Tuning a nanobody against holo-[acyl-carrier-protein] synthase

The target is holo-[acyl-carrier-protein] synthase from the candidate division TM6 bacterium RIFCSPHIGHO2_12_FULL_32_22, and the binder is a 126-residue nanobody. Every structure and binding outcome here is a computer prediction, not a measurement.

Target sequence: MQIKIGCDLVNIERFKKSLENGGNLFLEKIFSPEELKNRNKIESLAGLFAAKEATFKALDITTDNWLNIRILKQKSGKPYLILDSIDLNFEYSCDISISHDGIYALAFVTFLIRE

Starting nanobody: QVQLQESGGGLVQAGGSLRLSCAASGGTLRNAVMAWFRQAPGKAREFAAGISSSDGSTDYEDSVKGRFTISRDNAKNTMYLQMNSLKPEDTAVYYCAASRNVDSDFMRLIDFYQYWGKGTQVTVSS

Predicted structure:
Amino acid sequence: MQIKIGCDLVNIERFKKSLENGGNLFLEKIFSPEELKNRNKIESLAGLFAAKEATFKALDITTDNWLNIRILKQKSGKPYLILDSIDLNFEYSCDISISHDGIYALAFVTFLIRE
Amino acid sequence: QVQLQESGGGLVQAGGSLRLSCAASGGTLRNAVMAWFRQAPGKAREFAAGISSSDGSTDYEDSVKGRFTISRDNAKNTMYLQMNSLKPEDTAVYYCAASRNVDSDFMRLIDFYQYWGKGTQVTVSS
Repeated sequence: MQIKIGCDLVNIERFKKSLENGGNLFLEKIFSPEELKNRNKIESLAGLFAAKEATFKALDITTDNWLNIRILKQKSGKPYLILDSIDLNFEYSCDISISHDGIYALAFVTFLIRE
Repeated sequence: QVQLQESGGGLVQAGGSLRLSCAASGGTLRNAVMAWFRQAPGKAREFAAGISSSDGSTDYEDSVKGRFTISRDNAKNTMYLQMNSLKPEDTAVYYCAASRNVDSDFMRLIDFYQYWGKGTQVTVSS
């Protein structure tokens, strides 16, 4: 078993400007419709972005895999992360934590890789 | 890559039994969470039963609890669904599903699963 960790810190104003410049095309490149459901606050989207960046770092995968990382919620609000088929041939468990305060959003992702 | 193949469906009278099989190949699924979903005519695909190989837990939709038993043979890389005391409302296409995320907390959620079989028809006549 192998443990992998990633973290990312996102400046919310910089993220907002990127969203404004890229519009719906940027949004659709990064987030699935299911991930956008009931997430309309900029800090929440910045946190989700940070979580995907943290995942890229933890797994050392390329940033053209945005839609292959899905972070969804149960009815309880409990998040879960799904890695769609993107060359990964391993079993895993993972946990994520997302926070924001002031001008920053922060995410941590941990993976336990089962080969 | 990962492929799931269901078998064992068919026509059976109410009160009868069937055993479904799901053979997995083409990838690592030793500790995967696996499940059976079913889709009755005109309805959404819904969770029926699930099993986690990593923690041994099982879960069942209320309407099948006590009648269906999910199991797995890791040596054969095959999951089974024993369906007893079948009712006409059990008529559906049954789908095998698997997730490389091994967290059994998400077993009931259809979006949790990345790999799906083509389905096998189960028809229960009255």

Residues are numbered sequentially along each chain, without an antibody numbering scheme. The starting design sits on the target through CDR1 and CDR3. In CDR1, residues 30 to 32 make backbone hydrogen bonds to target E91. In CDR3, R100 and V102 pair backbone to backbone with target Y92, on a strand. Further along the loop, F106 and L109 rest against target Q74 and Y80, and F112 against target I82.

Each mutant is built from and compared with the best design so far, called the parent.

1. S52N/S99N is predicted to bind more weakly than the parent. Neither serine, S52 in CDR2 or S99 in CDR3, has a steady contact with the target, yet the mutant cannot be placed reliably. The contacts do not explain this, though a larger side chain might disturb either loop. The starting design remains the parent.

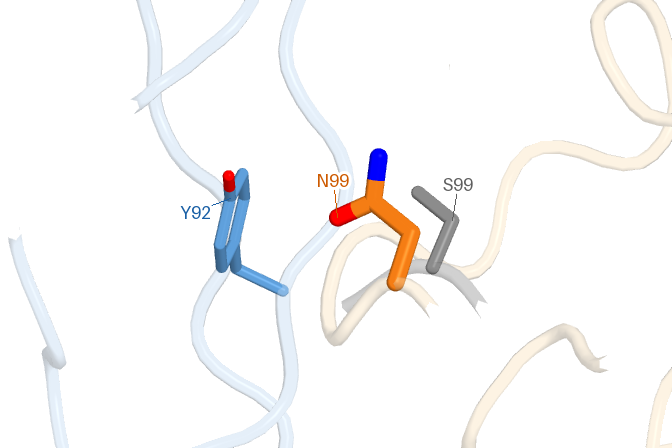
S99N near target Y92, with the old side chain in gray, the new one in orange and target residues in blue. Each close-up shows one of several predicted models, with close polar atoms joined by dashes; the text goes by what most predictions agree on, which may be fewer bonds.

2. G27L is classed as strongly affinity-reducing in the prediction. G27, in CDR1, only grazes target N89, and with leucine there the model finds no convincing binding mode. Glycine allows backbone angles that other residues resist, so the loop may need that freedom, or simply lack room for leucine. The substitution is dropped.

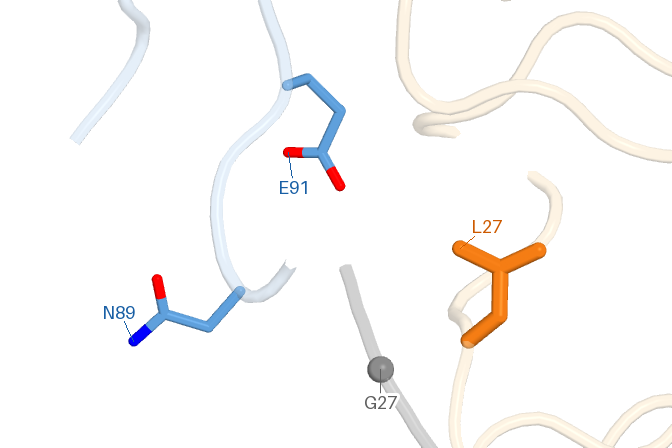
G27L beside target N89 and E91.

3. The F112I substitution is predicted to reduce affinity sharply. The CDR3 phenylalanine lies against target I82, while the isoleucine mutant has no dependable placement. Both side chains are hydrophobic, so shape is the likelier issue: isoleucine branches right next to the backbone, which may suit this spot poorly. The parent keeps F112.

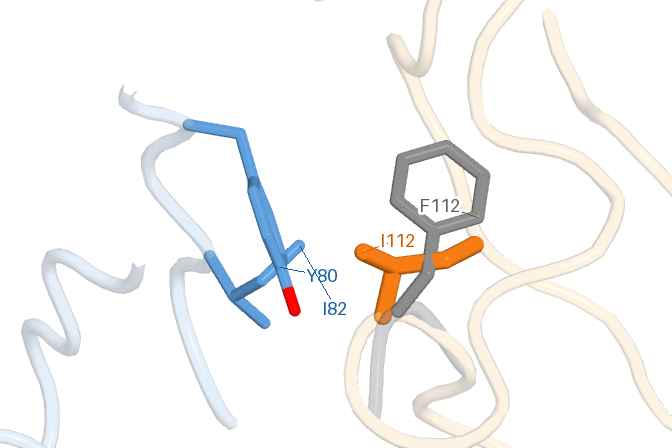
F112I laid onto the parent's pose, with target Y80 and I82.

4. L29N/L109H comes out far weaker than the parent in predicted binding. L29, in CDR1, just brushes target E91, and L109, in CDR3, leans on target Q74 and Y80. With both leucines made polar, the binding mode becomes uncertain. L29 might help support its own loop, but the two effects cannot be separated, and neither change is kept.

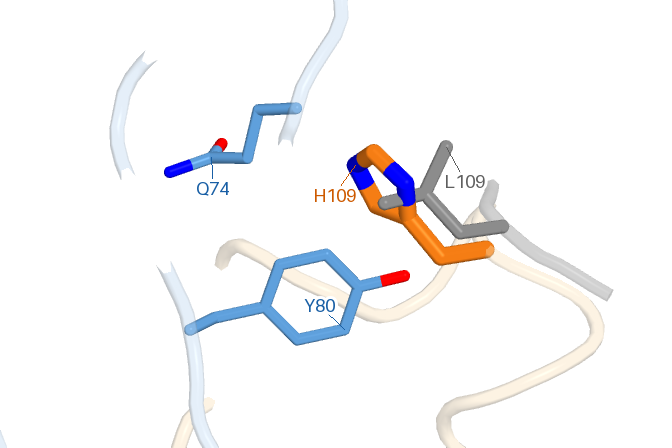
L109H next to target Q74 and Y80.

5. R100W/F112L, both in CDR3, falls in the affinity-reducing class, as modelled. In the parent, R100 hydrogen-bonds to target N89 and pairs with target Y92, while F112 touches target I82. The mutant sits differently, with the W100 backbone bonding to target N40 and the binder's L112 meeting target L27. Tryptophan may fit the original site badly, though the shift cannot be pinned on it alone. The parent stands.

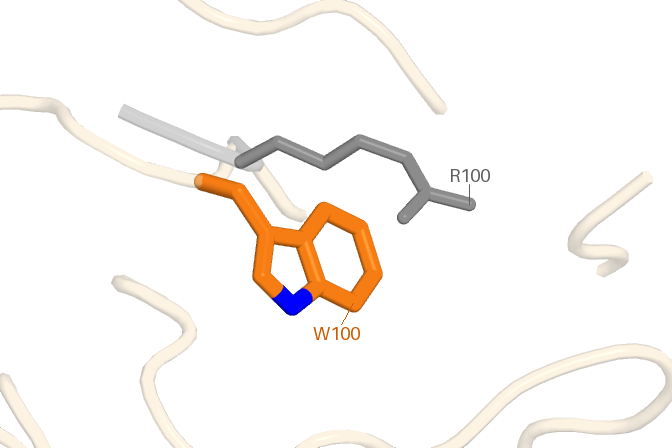
R100W, with the old binder laid onto the new pose and no target residue close enough to draw.

6. The L29M/R100Y pair is expected to cut affinity for the target severely. It alters the CDR1 leucine near target E91 and the arginine lying along target Y92, and no reliable complex emerges. Both aromatic replacements of R100 have now fared poorly, hinting that a flexible, charged side chain suits the position, but each came with a second change. This pair is discarded too.

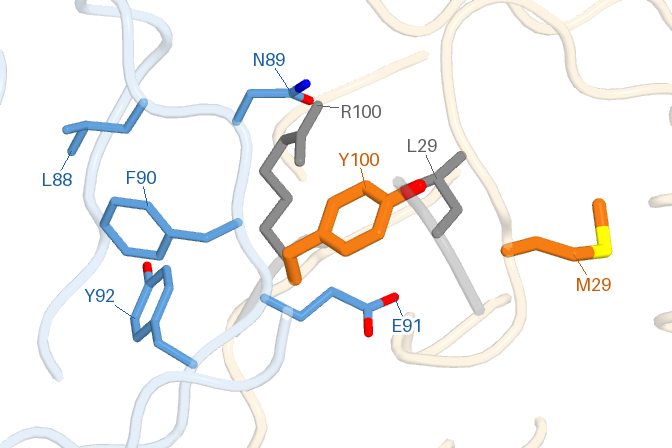
L29M/R100Y laid onto the parent's pose, with target residues L88 through Y92.

7. T28V/V102W is stronger than the parent in predicted binding. In CDR1, V28 still touches target E91 but lacks the threonine's backbone bond to target N89. In CDR3, W102 keeps the pairing with target Y92 and the contacts with target E91, S93 and R114, and also reaches target L112. The binder's N31 gains a hydrogen bond to target R114, while its N101 and Q114 lose theirs to the target backbone. A broad ring covering more of the strand surface is a plausible explanation, although the tryptophan is not tested alone. This mutant becomes the parent.

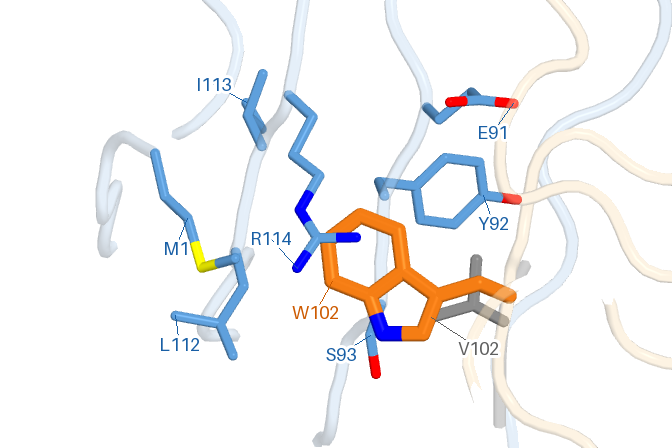
V102W among target residues including E91, Y92, S93, L112 and R114.

8. W102L/F106Q is labelled affinity-reducing by the prediction. L102 holds the backbone pairing but no longer reaches target S93 or L112, and N31 loses its hold on target R114. Where F106 lay against target Q74 and Y80, glutamine only skims Q74. Both CDR3 positions give up an aromatic ring and cover less surface, so either could be responsible. Both rings stay.

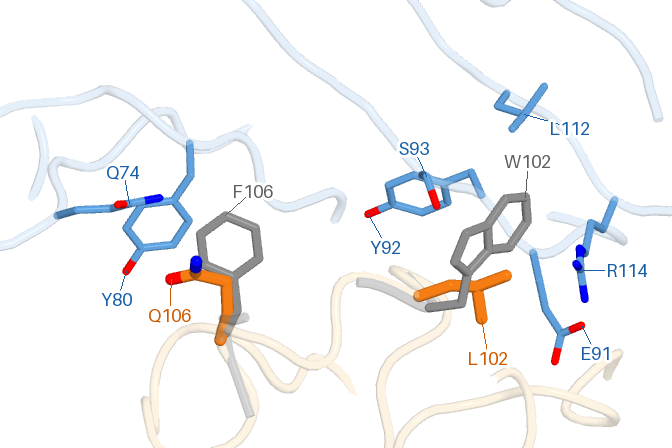
W102L/F106Q with target Q74, Y80, E91, Y92, S93, L112 and R114.

9. The N101R substitution enhances predicted affinity for the target. In the parent, this CDR3 asparagine just rests on target Y92. Arginine keeps that contact, adds one with target C94, and hydrogen-bonds to the backbones of target L81 and C94. Its length and multiple donor groups probably let it bridge carbonyls that asparagine cannot span. The neighbouring D103 also engages, bonding to target S93 and the C94 backbone. N101R is carried forward.

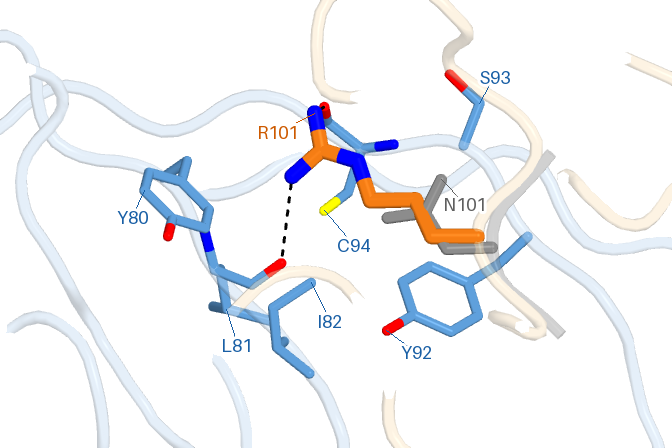
N101R with target residues including L81, Y92 and C94.

10. S99N is predicted to be weaker than the parent. Serine has no lasting target contact, and asparagine only brushes target Y92. R100 and Y115 gain polar contacts with target D87, but A32 loses its bond to target E91, R100 its side-chain packing with target Y92, and F106 its contact with target Q74. The extra bulk seems to nudge the loops out of place, which would also fit the first mutant. S99 stays.

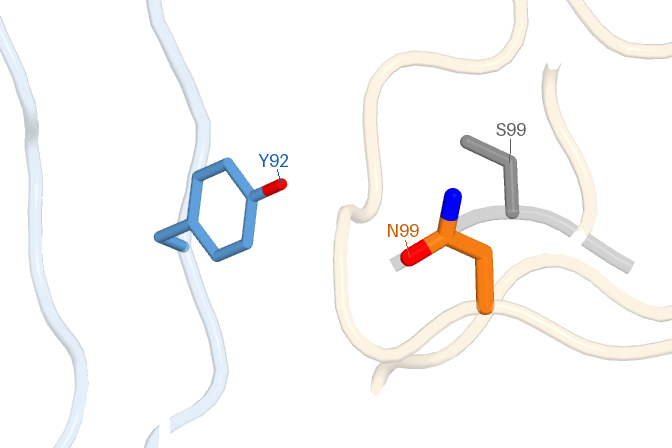
S99N beside target Y92.

11. V28K/S53L reads as affinity-neutral in the model. Lysine makes less contact with target E91 than valine does and forms no salt bridge, despite the opposite charges, while N31 loses some packing against E91. Position 53, in CDR2, has no steady target contact as either residue. Both positions appear tolerant, and the parent is unchanged.

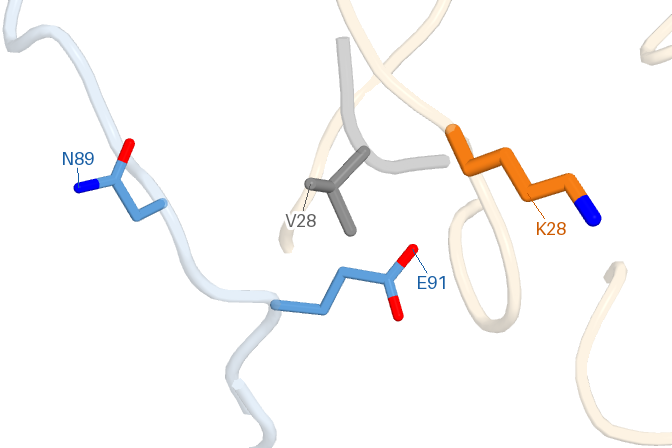
V28K near target N89 and E91.

12. The L109E substitution leaves predicted affinity about the same. Leucine sits against target Y80, whereas glutamate lightly touches target Q74, K75 and Y80. This leucine contact therefore seems to contribute little, which casts some suspicion on L29N in the fourth mutant, although histidine may behave differently from glutamate. L109 is retained.

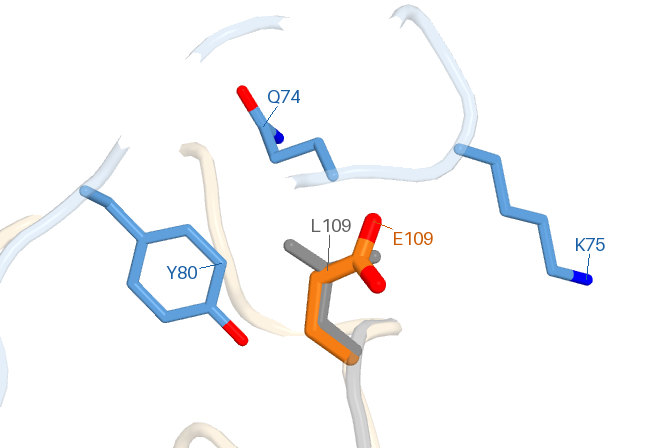
L109E with target Q74, K75 and Y80.

13. F112L/Y115H is computed to bind more strongly than the parent. Leucine makes only slight contact with target I82, less than phenylalanine did. At the end of CDR3, Y115 hardly reaches target S85, but histidine settles against target I86. The binder's D111 gains a salt bridge with target R70, and its Q114 a hydrogen bond to target D84, while N31, A32 and D103 each lose a contact. The end of the loop may be seating better, though neither substitution can be credited alone. Position 112 evidently can do without a ring in this setting, and both changes enter the parent.

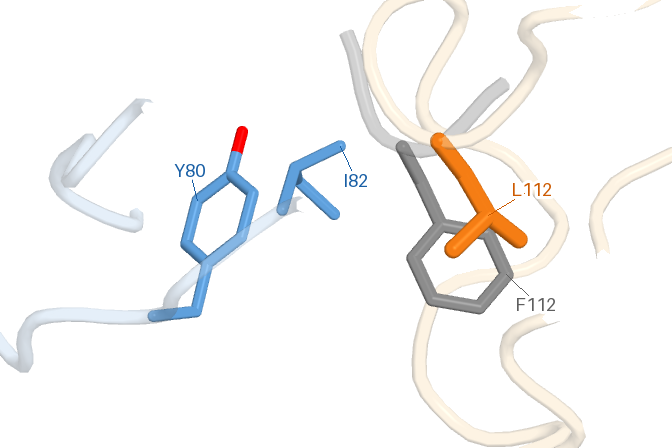
F112L with target Y80 and I82.

14. D103N is rated strongly affinity-reducing by the prediction. The CDR3 aspartate touches and hydrogen-bonds to target S93, whereas asparagine holds no steady contact, and R101 loses its packing against target C94. The two side chains are nearly the same size, so the negative charge probably matters, perhaps both as a better hydrogen-bond acceptor and in positioning R101. The parent keeps D103.

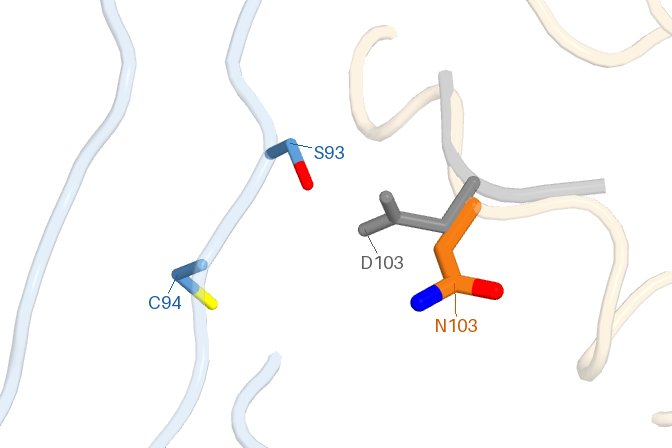
D103N beside target S93 and C94.

15. The R30Q substitution is predicted to be neutral for affinity. Glutamine preserves this CDR1 residue's backbone hydrogen bond to target E91 and gives up the arginine's bond to the backbone of target E115. That bond, at the target's chain end, appears dispensable, and the main chain probably does the useful work here. R30 remains.

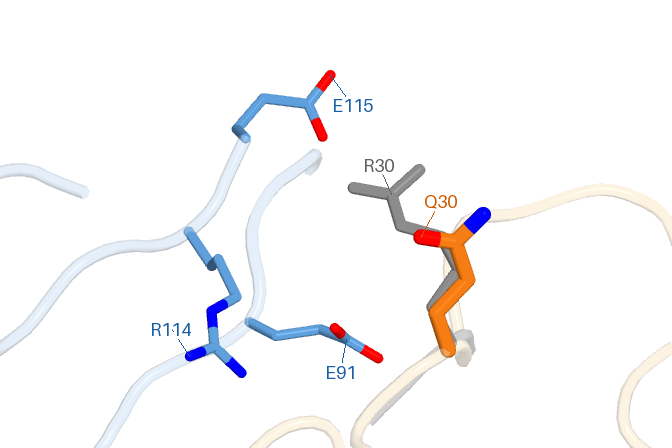
R30Q with target E91, R114 and E115.

16. D103E/F106I is weaker than the parent in predicted binding. Glutamate keeps the charge and the contacts with target S93, and adds a bond to the target C94 backbone. Isoleucine, however, loses target Y80 and only grazes target Q74. As with F106Q, the missing ring is a reasonable suspect, but a cost from the longer acid cannot be excluded. Neither change is adopted.

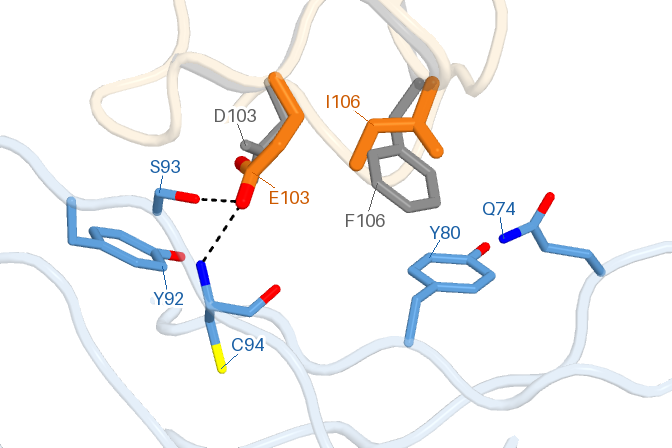
D103E/F106I with target Q74, Y80, Y92, S93 and C94.

The best design overall is the thirteenth mutant, which carries T28V/N101R/V102W/F112L/Y115H. Its predicted binding is far better than that of the starting design, and its interface is modelled with confidence.

Final nanobody: QVQLQESGGGLVQAGGSLRLSCAASGGVLRNAVMAWFRQAPGKAREFAAGISSSDGSTDYEDSVKGRFTISRDNAKNTMYLQMNSLKPEDTAVYYCAASRRWDSDFMRLIDLYQHWGKGTQVTVSS

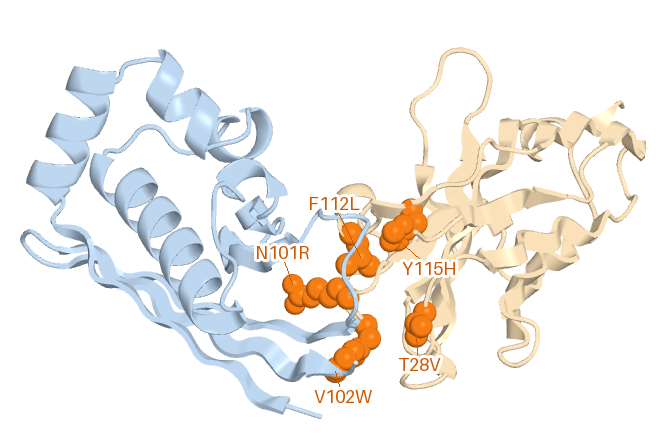
The final complex, with the target in pale blue, the binder in pale orange and the side chains that differ from the start as orange spheres.

What this target wants, according to the predictions, is a binder anchored along its strand from E91 to C94. Binder residues 30 and 31 supply backbone bonds to target E91, and residues 100 and 102 pair with target Y92. The clearest side-chain preferences are arginine at binder position 101, reaching the target L81 and C94 backbones, and an acid at 103, facing target S93. Paired substitutions also point, less firmly, to arginine at 100, tryptophan at 102 and phenylalanine at 106, the last lying against target Q74 and Y80.

At the end of CDR3, the predictions favor leucine at 112 together with histidine at 115, in a design where D111 meets target R70 and H115 meets target I86. Binder positions 28, 30, 53 and 109 tolerate some variation with little predicted effect. The predictions argue against added bulk at G27 or S99, isoleucine at 112 and a neutral amide at 103, and they suggest caution in replacing L29.